Target, a zinc- or iron-chelating domain-containing protein from Pseudomonadota: MGKKRNKPMERVCDGCTACCDGWVRITIDGQEAWPGHPCPHSTGSGCAIYENRPDDPCRQFWCGWMLPNSPLPDWIKPDEAKVMVLFAKLTWQSLPVDVALPVGKRIPPRALNWLKAFAEREMRPLIWAECIEENGELQKEQLLYAWGPPAFQQAVQQWQAEGRKLW

Starting design, a 70-residue minibinder: QWQSVRAARVLLNPRAKLRDEDGRLLEKPPLVVDSPEAQVRREGEDRVVRVVYEGQPYTVDLKLVVLTPQ

Backbone model:
């Protein structure tokens, strides 16, 4: 018996609806979800079609917290820490680039500081977004932040200027 | 209406056009602006970021900036 005792093998969402609520941009049945514009099947507390979710994007989607052997601590669950991490969405100079999306207008400082430290420790450049709010409504355009060496920051700026989709 | 955003530093595309309050272009814009507080708003169909550079406010297209915190 060589397995570690007490290591959880899998996480469960346990009430988290962050992806269904549009905090990551997805398209379901031809309808786009984004912050403030949830999936049409979102009830606010779950998914109306949960048992019949489409494979793409819903059943195939794994936020970074849910991944097997996820490096995220338990407290960075998206609905609790108000951030959804997507690992290795991009590559820069053979380094994996992670994306952090707020569950809300902005990523809370505690979670953001942890993620910045993780990015430095693991050599994983980081991109994150912050929502723009106008007249009580979150906008589709978002502020873009980069954390990494100056050359990485310049690369992210060039990608944005070219209109490249970063997540 | 301007909204403040968290930034210590604004990185600019080399093609960025910084306009002063009179609409005049800054002839040699920097690639990086240390602006303790940047601001954002809609202008027509676009969004602009306002930064303070050498004591003067300028605006630049949101699509041509990337932010970094301290």
């Amino acid at each position: 018996m060589g397995k570690k005792r007490n290591k959880p093998m899998e996480r469960v969402c346990d009430g988290c609806t962050a992806c269904c609520d549009g905090w990551v941009r997805i398209t379901i049945d031809g309808q786009e979800a984004w912050p403030g514009h949830p999936c049409p099947h979102s009830t606010g507390s779950g998914c109306a079609i949960y048992e019949n979710r489409p494979d793409d994007p819903c059943r195939q989607f794994w936020c970074g917290w849910m991944l097997p052997n996820s490096p995220l601590p338990d407290w960075i669950k998206p609905d609790e820490a108000k951030v959804m991490v997507l690992f290795a969405k991009l590559t820069w100079q053979s380094l994996p680039v992670d994306v952090a999306l707020p569950v809300g207008k902005r990523i809370p400082p505690r979670a953001l500081n942890w993620l910045k430290a993780f990015a430095e420790r693991e050599m994983r450049p980081l991109i994150w977004a912050e929502c723009i709010e106008e007249n009580g409504e979150l906008q589709k355009e978002q502020l873009l932040y980069a954390w990494g060496p100056p050359a990485f920051q310049q690369a992210v700026q060039q990608w944005q200027a070219e209109g490249r989709k970063l997540w | 209406q301007w909204q403040s955003v968290r930034a210590a530093r604004v990185l600019l595309n080399p093609r960025a056009k910084l306009r002063d309050e009179d609409g005049r272009l800054l002839e040699k814009p920097p690639l990086v602006v240390d602006s303790p507080e940047a601001q954002v708003r809609r202008e027509g169909e676009d969004r602009v970021v306002r930064v303070v550079y050498e004591g003067q406010p300028y605006t630049v297209d949101l699509k041509l900036v990337v932010l970094t915190p301290q």

The site on the target combines a strand running from Leu143 to Trp147, neighbouring Trp128, a helix face from Gln153 to Ala161, and an acidic loop carrying Ile132, Glu134, Gln139 and Glu141. The binder pairs its last strand with the target's strand, meets the helix with residues 11 to 13, and reaches the loop with two arginines. Below, residues numbered above 100 belong to the target and all others to the binder. All structures and effects come from computation, and none has been measured experimentally.

## Round 1: position 47

Mutating Arg47 to Ile greatly improves predicted binding. The arginine, on a binder strand, forms salt bridges with Glu134 and Glu141 and a hydrogen bond with Gln139. Isoleucine gives these up but still packs against Ile132, Gln139 and Glu141. Nearby Arg42 trades its Glu134 salt bridge for one with Glu141, and gains packing and a backbone hydrogen bond with Glu134. Two arginines may have been competing for one acidic patch. This design becomes the running best.

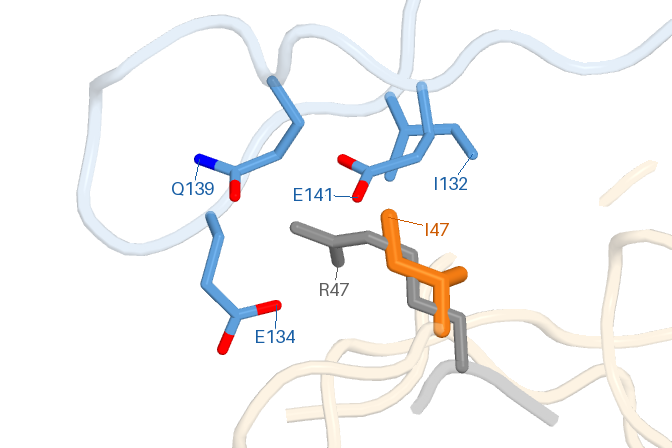
Arg47 to Ile beside Ile132, Glu134, Gln139 and Glu141, with the old side chain gray, the new one orange and target residues blue. Dashes in these pictures mark polar contacts in a single prediction; only those that persist from model to model count as bonds in the text.

## Round 2: positions 41, 67 and 69

With Arg41 to Ser, Leu67 to Met and Pro69 to Phe, the modelled interface deteriorates sharply, and no reliable binding pose emerges. Arg41 only grazes Glu134, whereas Leu67 pairs its backbone with Leu144 and Ala146 and packs on Leu143 and Tyr145. Pro69 rests against Trp128 and Trp147. Disturbing this strand is a plausible cause, though the mutations cannot be separated. All three are dropped.

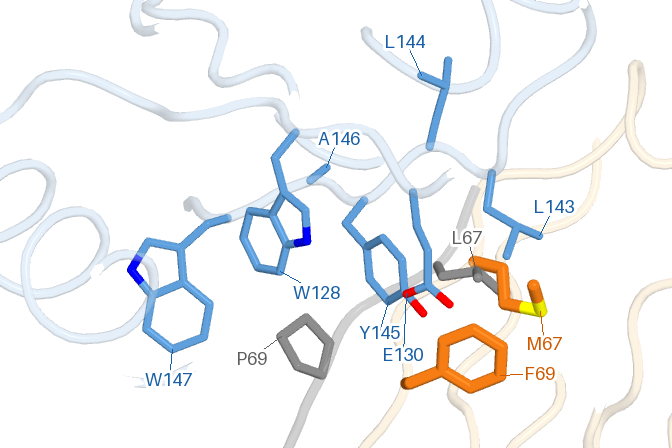
Leu67 to Met and Pro69 to Phe, overlaid on the earlier pose near Trp128 and Leu143 to Trp147.

## Round 3: position 15

Arg15 to Gly has a strongly negative predicted effect and is not kept. This loop arginine makes only marginal contact with Ala161, and glycine has no steady contact. However, Asn13 also loses its packing on Gln157 and its hydrogen bonds to Gln157 and Gln158. Glycine's flexibility may loosen the loop that positions it.

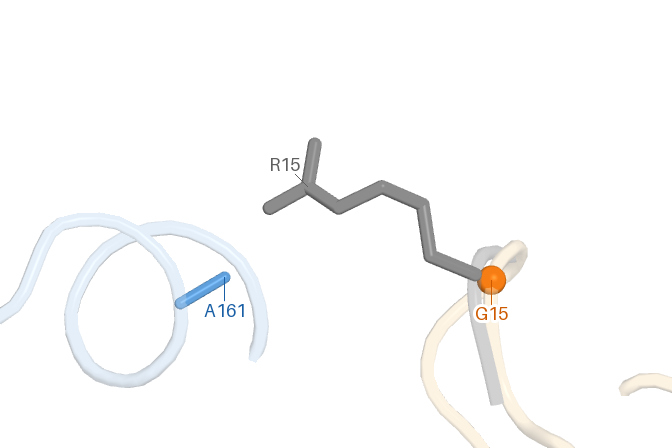
Arg15 to Gly near Ala161.

## Round 4: position 64

Leu64 to Phe outperforms the running best in silico and is carried forward. Both side chains pack against Ala161 from the loop preceding the binder's last strand. The ring may cover this small nonpolar residue well, but the contacts hardly explain the gain. Elsewhere, Gln3 picks up a hydrogen bond to the backbone of Cys131.

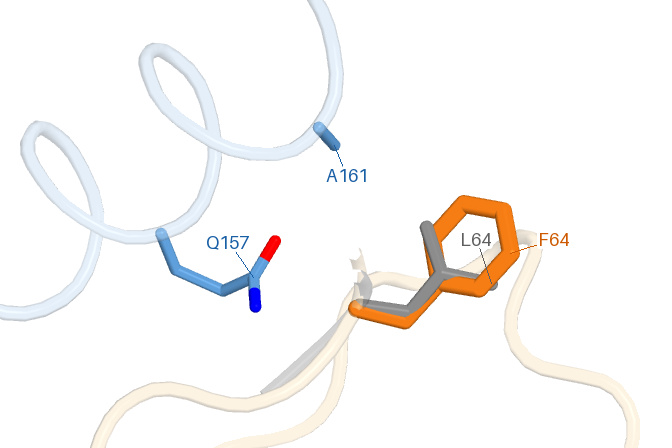
Leu64 to Phe beside Gln157 and Ala161.

## Round 5: positions 4, 5 and 68

Predicted binding improves with Ser4 to Pro, Val5 to Ile and Thr68 to Val together. Position 4 has no steady target contact either way, position 5 still packs on Leu143, and position 68 still packs on Gln153. Proline could stiffen the loop, isoleucine adds nonpolar surface, and valine suits a strand, but none can be credited alone. The gain comes even though Gln3 loses its Cys131 bond and Arg6 approaches the like-charged Arg106. All three join the running best.

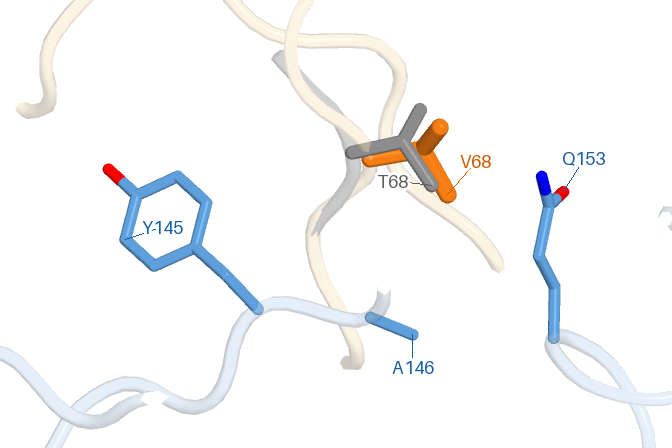
Thr68 to Val near Tyr145, Ala146 and Gln153.

## Round 6: position 13

Asn13 to His greatly reduces predicted binding and is discarded. Asparagine hydrogen bonds to Gln157 and packs against both it and Ala161, while the histidine variant has no dependable pose. The bulkier ring may not fit where the small amide meets the helix.

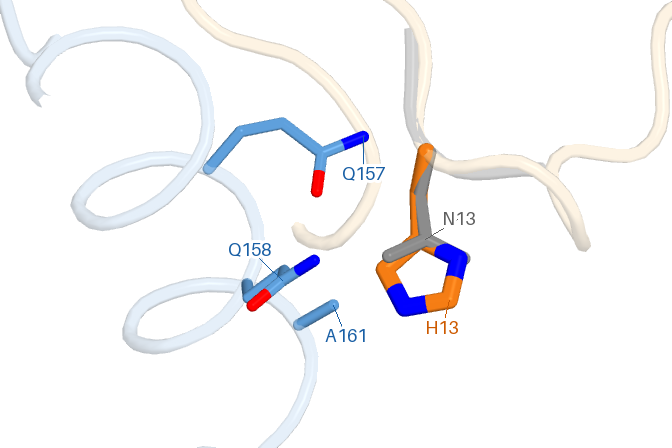
Asn13 to His, overlaid on the earlier pose near Gln157, Gln158 and Ala161.

## Round 7: position 28

Lys28 to Arg leaves predicted binding essentially unchanged. The mutation preserves the charge in a loop where neither residue steadily touches the target. Lys28 stays.

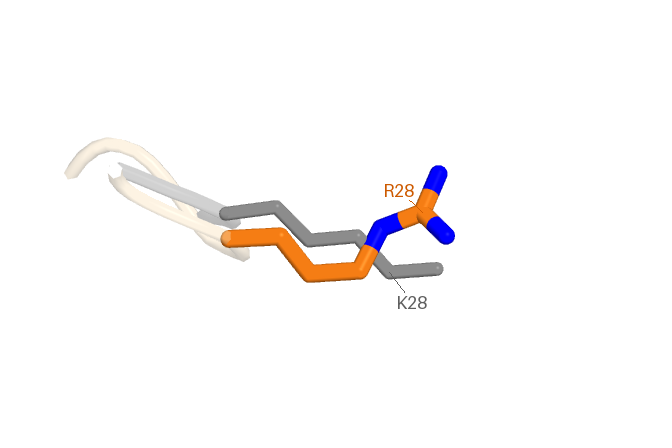
Lys28 to Arg, with no target residue close enough to draw.

## Round 8: positions 6, 41 and 64

The combination of Arg6 to Gln, Arg41 to Ala and Phe64 to Met underperforms in silico. Gln6 removes the like-charge pairing with Arg106 and makes a backbone hydrogen bond to Tyr145. But Ala41 loses a faint contact with Glu134, and Met64 only brushes Gln157 and Ala161. Backbone hydrogen bonds from Leu12 to Gln157 and from Arg42 to Glu134 also disappear. These losses may outweigh the relief of repulsion, and the set is dropped.

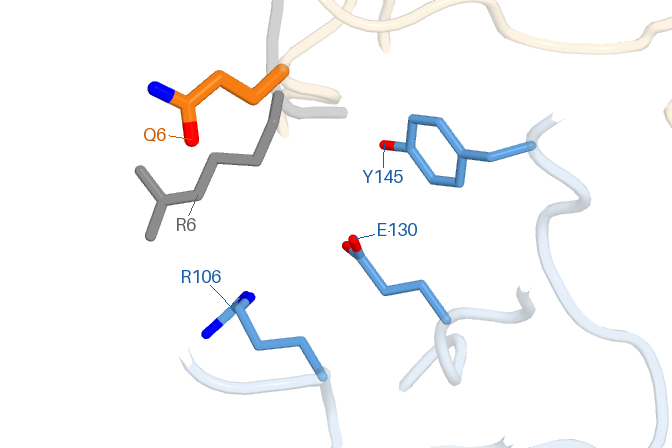
Arg6 to Gln near Arg106, Glu130 and Tyr145.

## Round 9: positions 13, 34 and 63

Asn13 to His, Asp34 to Pro and Lys63 to Arg have a large negative predicted effect, leaving no trustworthy pose. In the running best, Asp34 has no steady target contact and Lys63 bonds to Ala161 backbone to backbone. His13 alone produces a similar result in round 6, so little can be learned about the other two. None is kept.

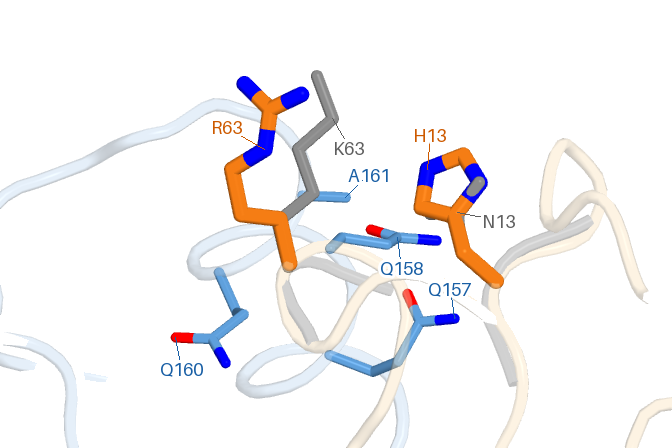
Asn13 to His and Lys63 to Arg, overlaid on the earlier pose near Gln157, Gln158, Gln160 and Ala161.

## Round 10: position 64

Phe64 to Met on its own makes little difference to predicted binding. Packing on Ala161 gives way to a backbone hydrogen bond with Gln157, a residue with which Asn13 gains a backbone bond and Leu12 loses one. The decline in round 8 therefore probably involves the other mutations or their combination. Phe64 is retained.

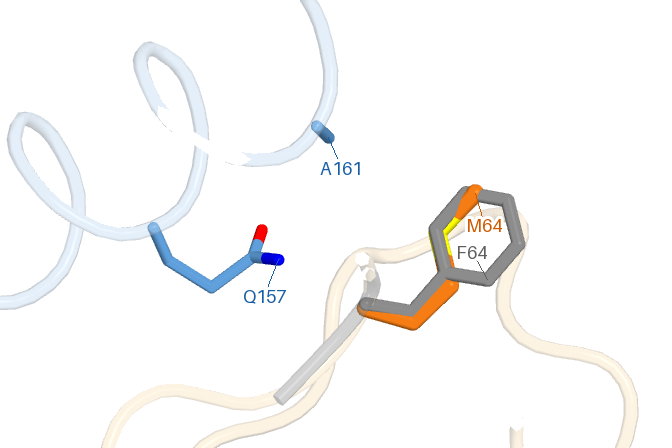
Phe64 to Met beside Gln157 and Ala161.

## Round 11: positions 13, 63 and 64

The modelled interface deteriorates greatly with Asn13 to His, Lys63 to Arg and Phe64 to Met. His13 packs along the helix but hydrogen bonds to Gln158 instead of Gln157. Arg63 lacks the backbone pairing with Ala161, and Leu12 loses its bond to Gln157, although Met64 contacts both target residues. Given rounds 6 and 10, histidine is the likeliest cause. The running best stands.

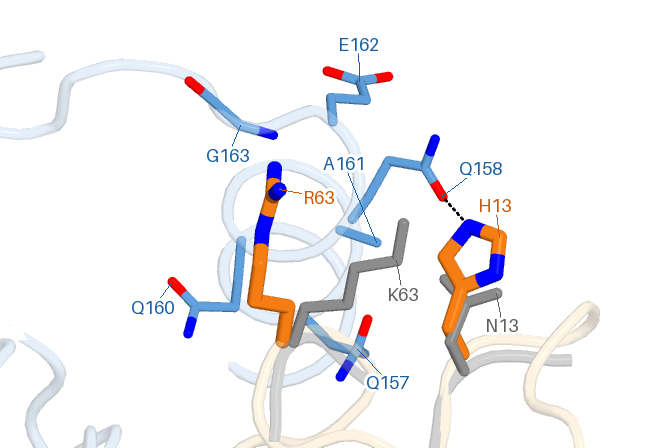
Asn13 to His and Lys63 to Arg near Gln157, Gln158, Gln160 and Ala161.

## Round 12: position 43

For Glu43 to Asp, the predicted effect is neutral. Neither acidic side chain on this strand engages the target steadily. Arg6 and Pro69 gain contacts with Tyr145, and Asn13 a backbone bond to Gln157, without evident benefit. Glu43 remains.

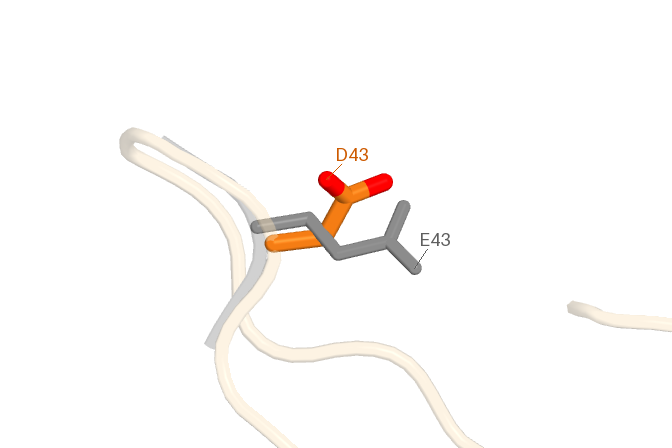
Glu43 to Asp, with no target residue close enough to draw.

## Round 13: position 13

Predicted binding falls steeply with Asn13 to Glu, and no convincing pose is found. Glutamate is longer, is charged, and cannot donate a side-chain hydrogen bond. As with histidine, the likely problem is a failure to reproduce asparagine's compact fit against Gln157 and Ala161. The mutation is dropped.

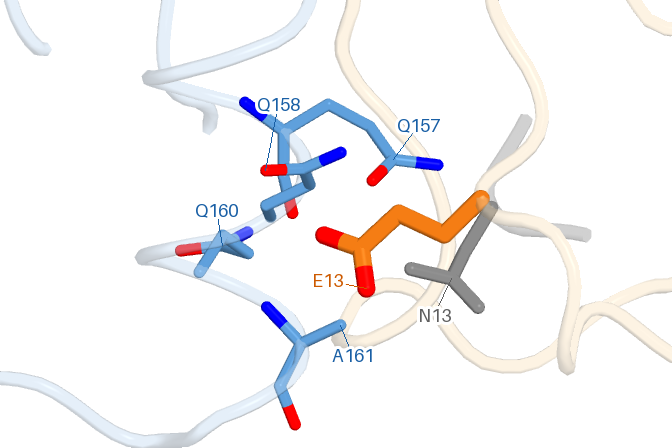
Asn13 to Glu, overlaid on the earlier pose near Gln157, Gln158, Gln160 and Ala161.

## Round 14: position 47

Ile47 to Tyr performs about as well as the running best in silico. Isoleucine by now packs only on Glu141, while tyrosine also reaches Ile132 and Gln139 and hydrogen bonds to Glu134. In exchange, Val40 loses its packing on Ile132, and Arg42 its contacts with Glu134. The gains and losses appear to cancel, and Ile47 is kept.

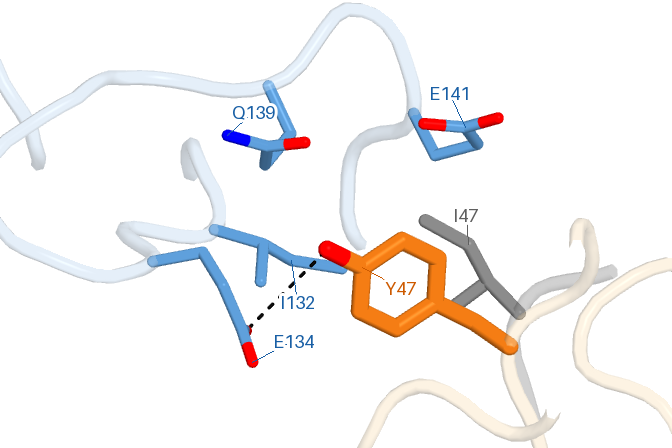
Ile47 to Tyr among Ile132, Glu134, Gln139 and Glu141.

## Round 15: position 42

Arg42 to Asn severely reduces predicted binding and leaves the pose uncertain. The arginine contacts Glu134, hydrogen bonds to Gln139 and forms a salt bridge with Glu141. Short, neutral asparagine presumably cannot span this loop or complement its charge. Arg42 stays.

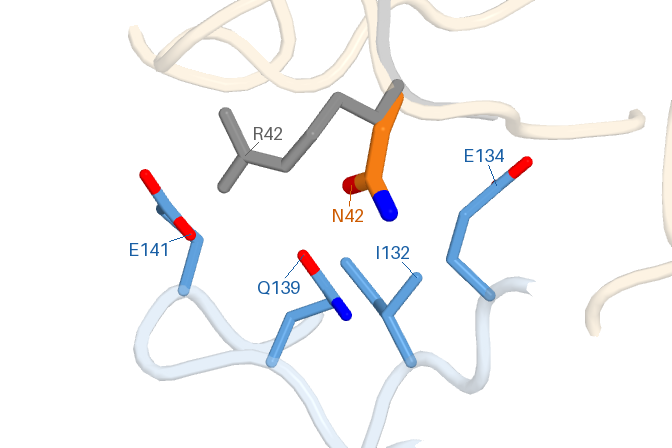
Arg42 to Asn, overlaid on the earlier pose near Ile132, Glu134, Gln139 and Glu141.

## Round 16: position 66

The modelled interface holds roughly level with Val66 to Ile. Both branched side chains pack against Val156, Gln157 and Gln160. Isoleucine also reaches Leu144, and Lys63 gains a backbone bond to Gln160. The extra methylene seems tolerated but unnecessary, and Val66 remains.

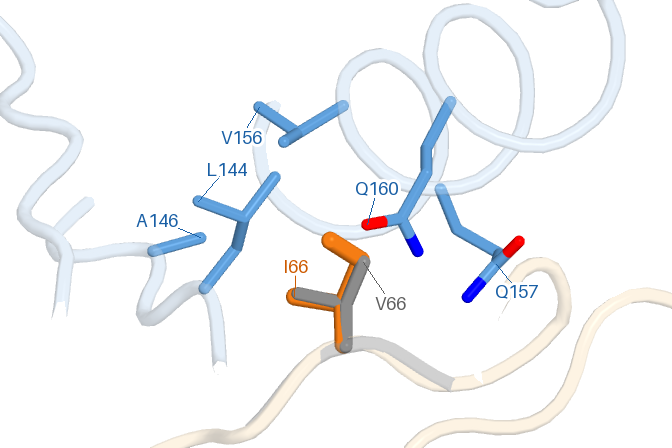
Val66 to Ile among Leu144, Ala146, Val156, Gln157 and Gln160.

## Round 17: positions 1, 13 and 66

Gln1 to Asn, Asn13 to Gln and Val66 to Thr together underperform by a wide margin in silico. Position 1 only skims Glu134 either way. Gln13 keeps contact with Ala161 but loses Gln157, while Thr66 packs only on Val156 and hydrogen bonds to Gln160. The pose shifts, and Val40, Leu62 and Phe64 lose contacts. A longer amide at 13 or a polar group at 66 could be responsible. None is carried forward.

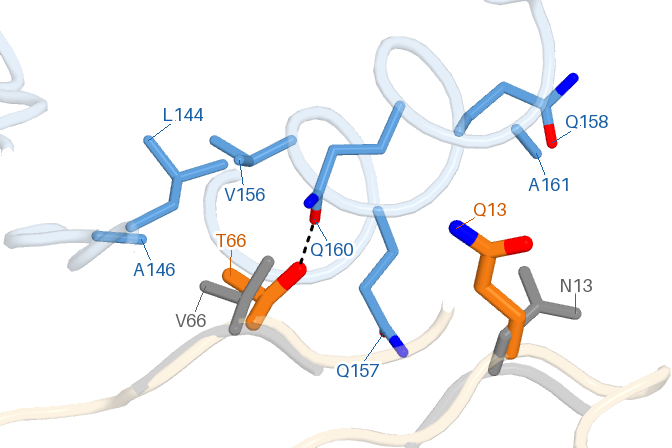
Val66 to Thr and Asn13 to Gln near Leu144, Val156, Gln157, Gln160 and Ala161.

## The resulting design

The best design overall comes from round 5: QWQPIRAARVLLNPRAKLRDEDGRLLEKPPLVVDSPEAQVRREGEDIVVRVVYEGQPYTVDLKFVVLVPQ

It carries Ser4 to Pro, Val5 to Ile, Arg47 to Ile, Leu64 to Phe and Thr68 to Val. Its interface is modelled with confidence, and its predicted binding is far better than that of the starting design.

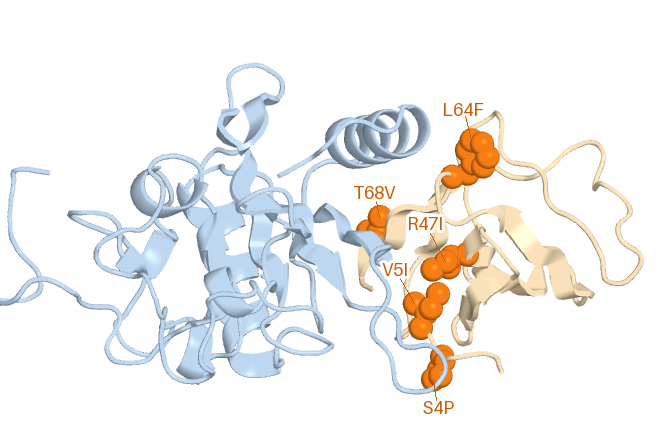
The final complex, with the target pale blue, the binder pale orange and side chains that differ from the start as orange spheres.

## What the target favors

At the acidic loop, the predictions favor a single long, positive side chain, Arg42, beside an uncharged one at 47, where isoleucine and tyrosine both serve. Against the helix they favor Asn13, held toward Gln157 by a loop that retains Arg15, and phenylalanine or methionine at 64.

Along the target's strand, the favored design pairs backbones through Leu67 and presents nonpolar side chains: valine or isoleucine at 66, Val68 against Gln153, Pro69 against the two tryptophans, and Ile5 against Leu143. The evidence for positions 5 and 67 to 69 comes only from combined mutations.

The predictions argue against replacing Asn13 or Arg42, putting glycine at 15, or restoring arginine at 47. Conservative swaps away from the interface, as at 28 and 43, offer no predicted gain.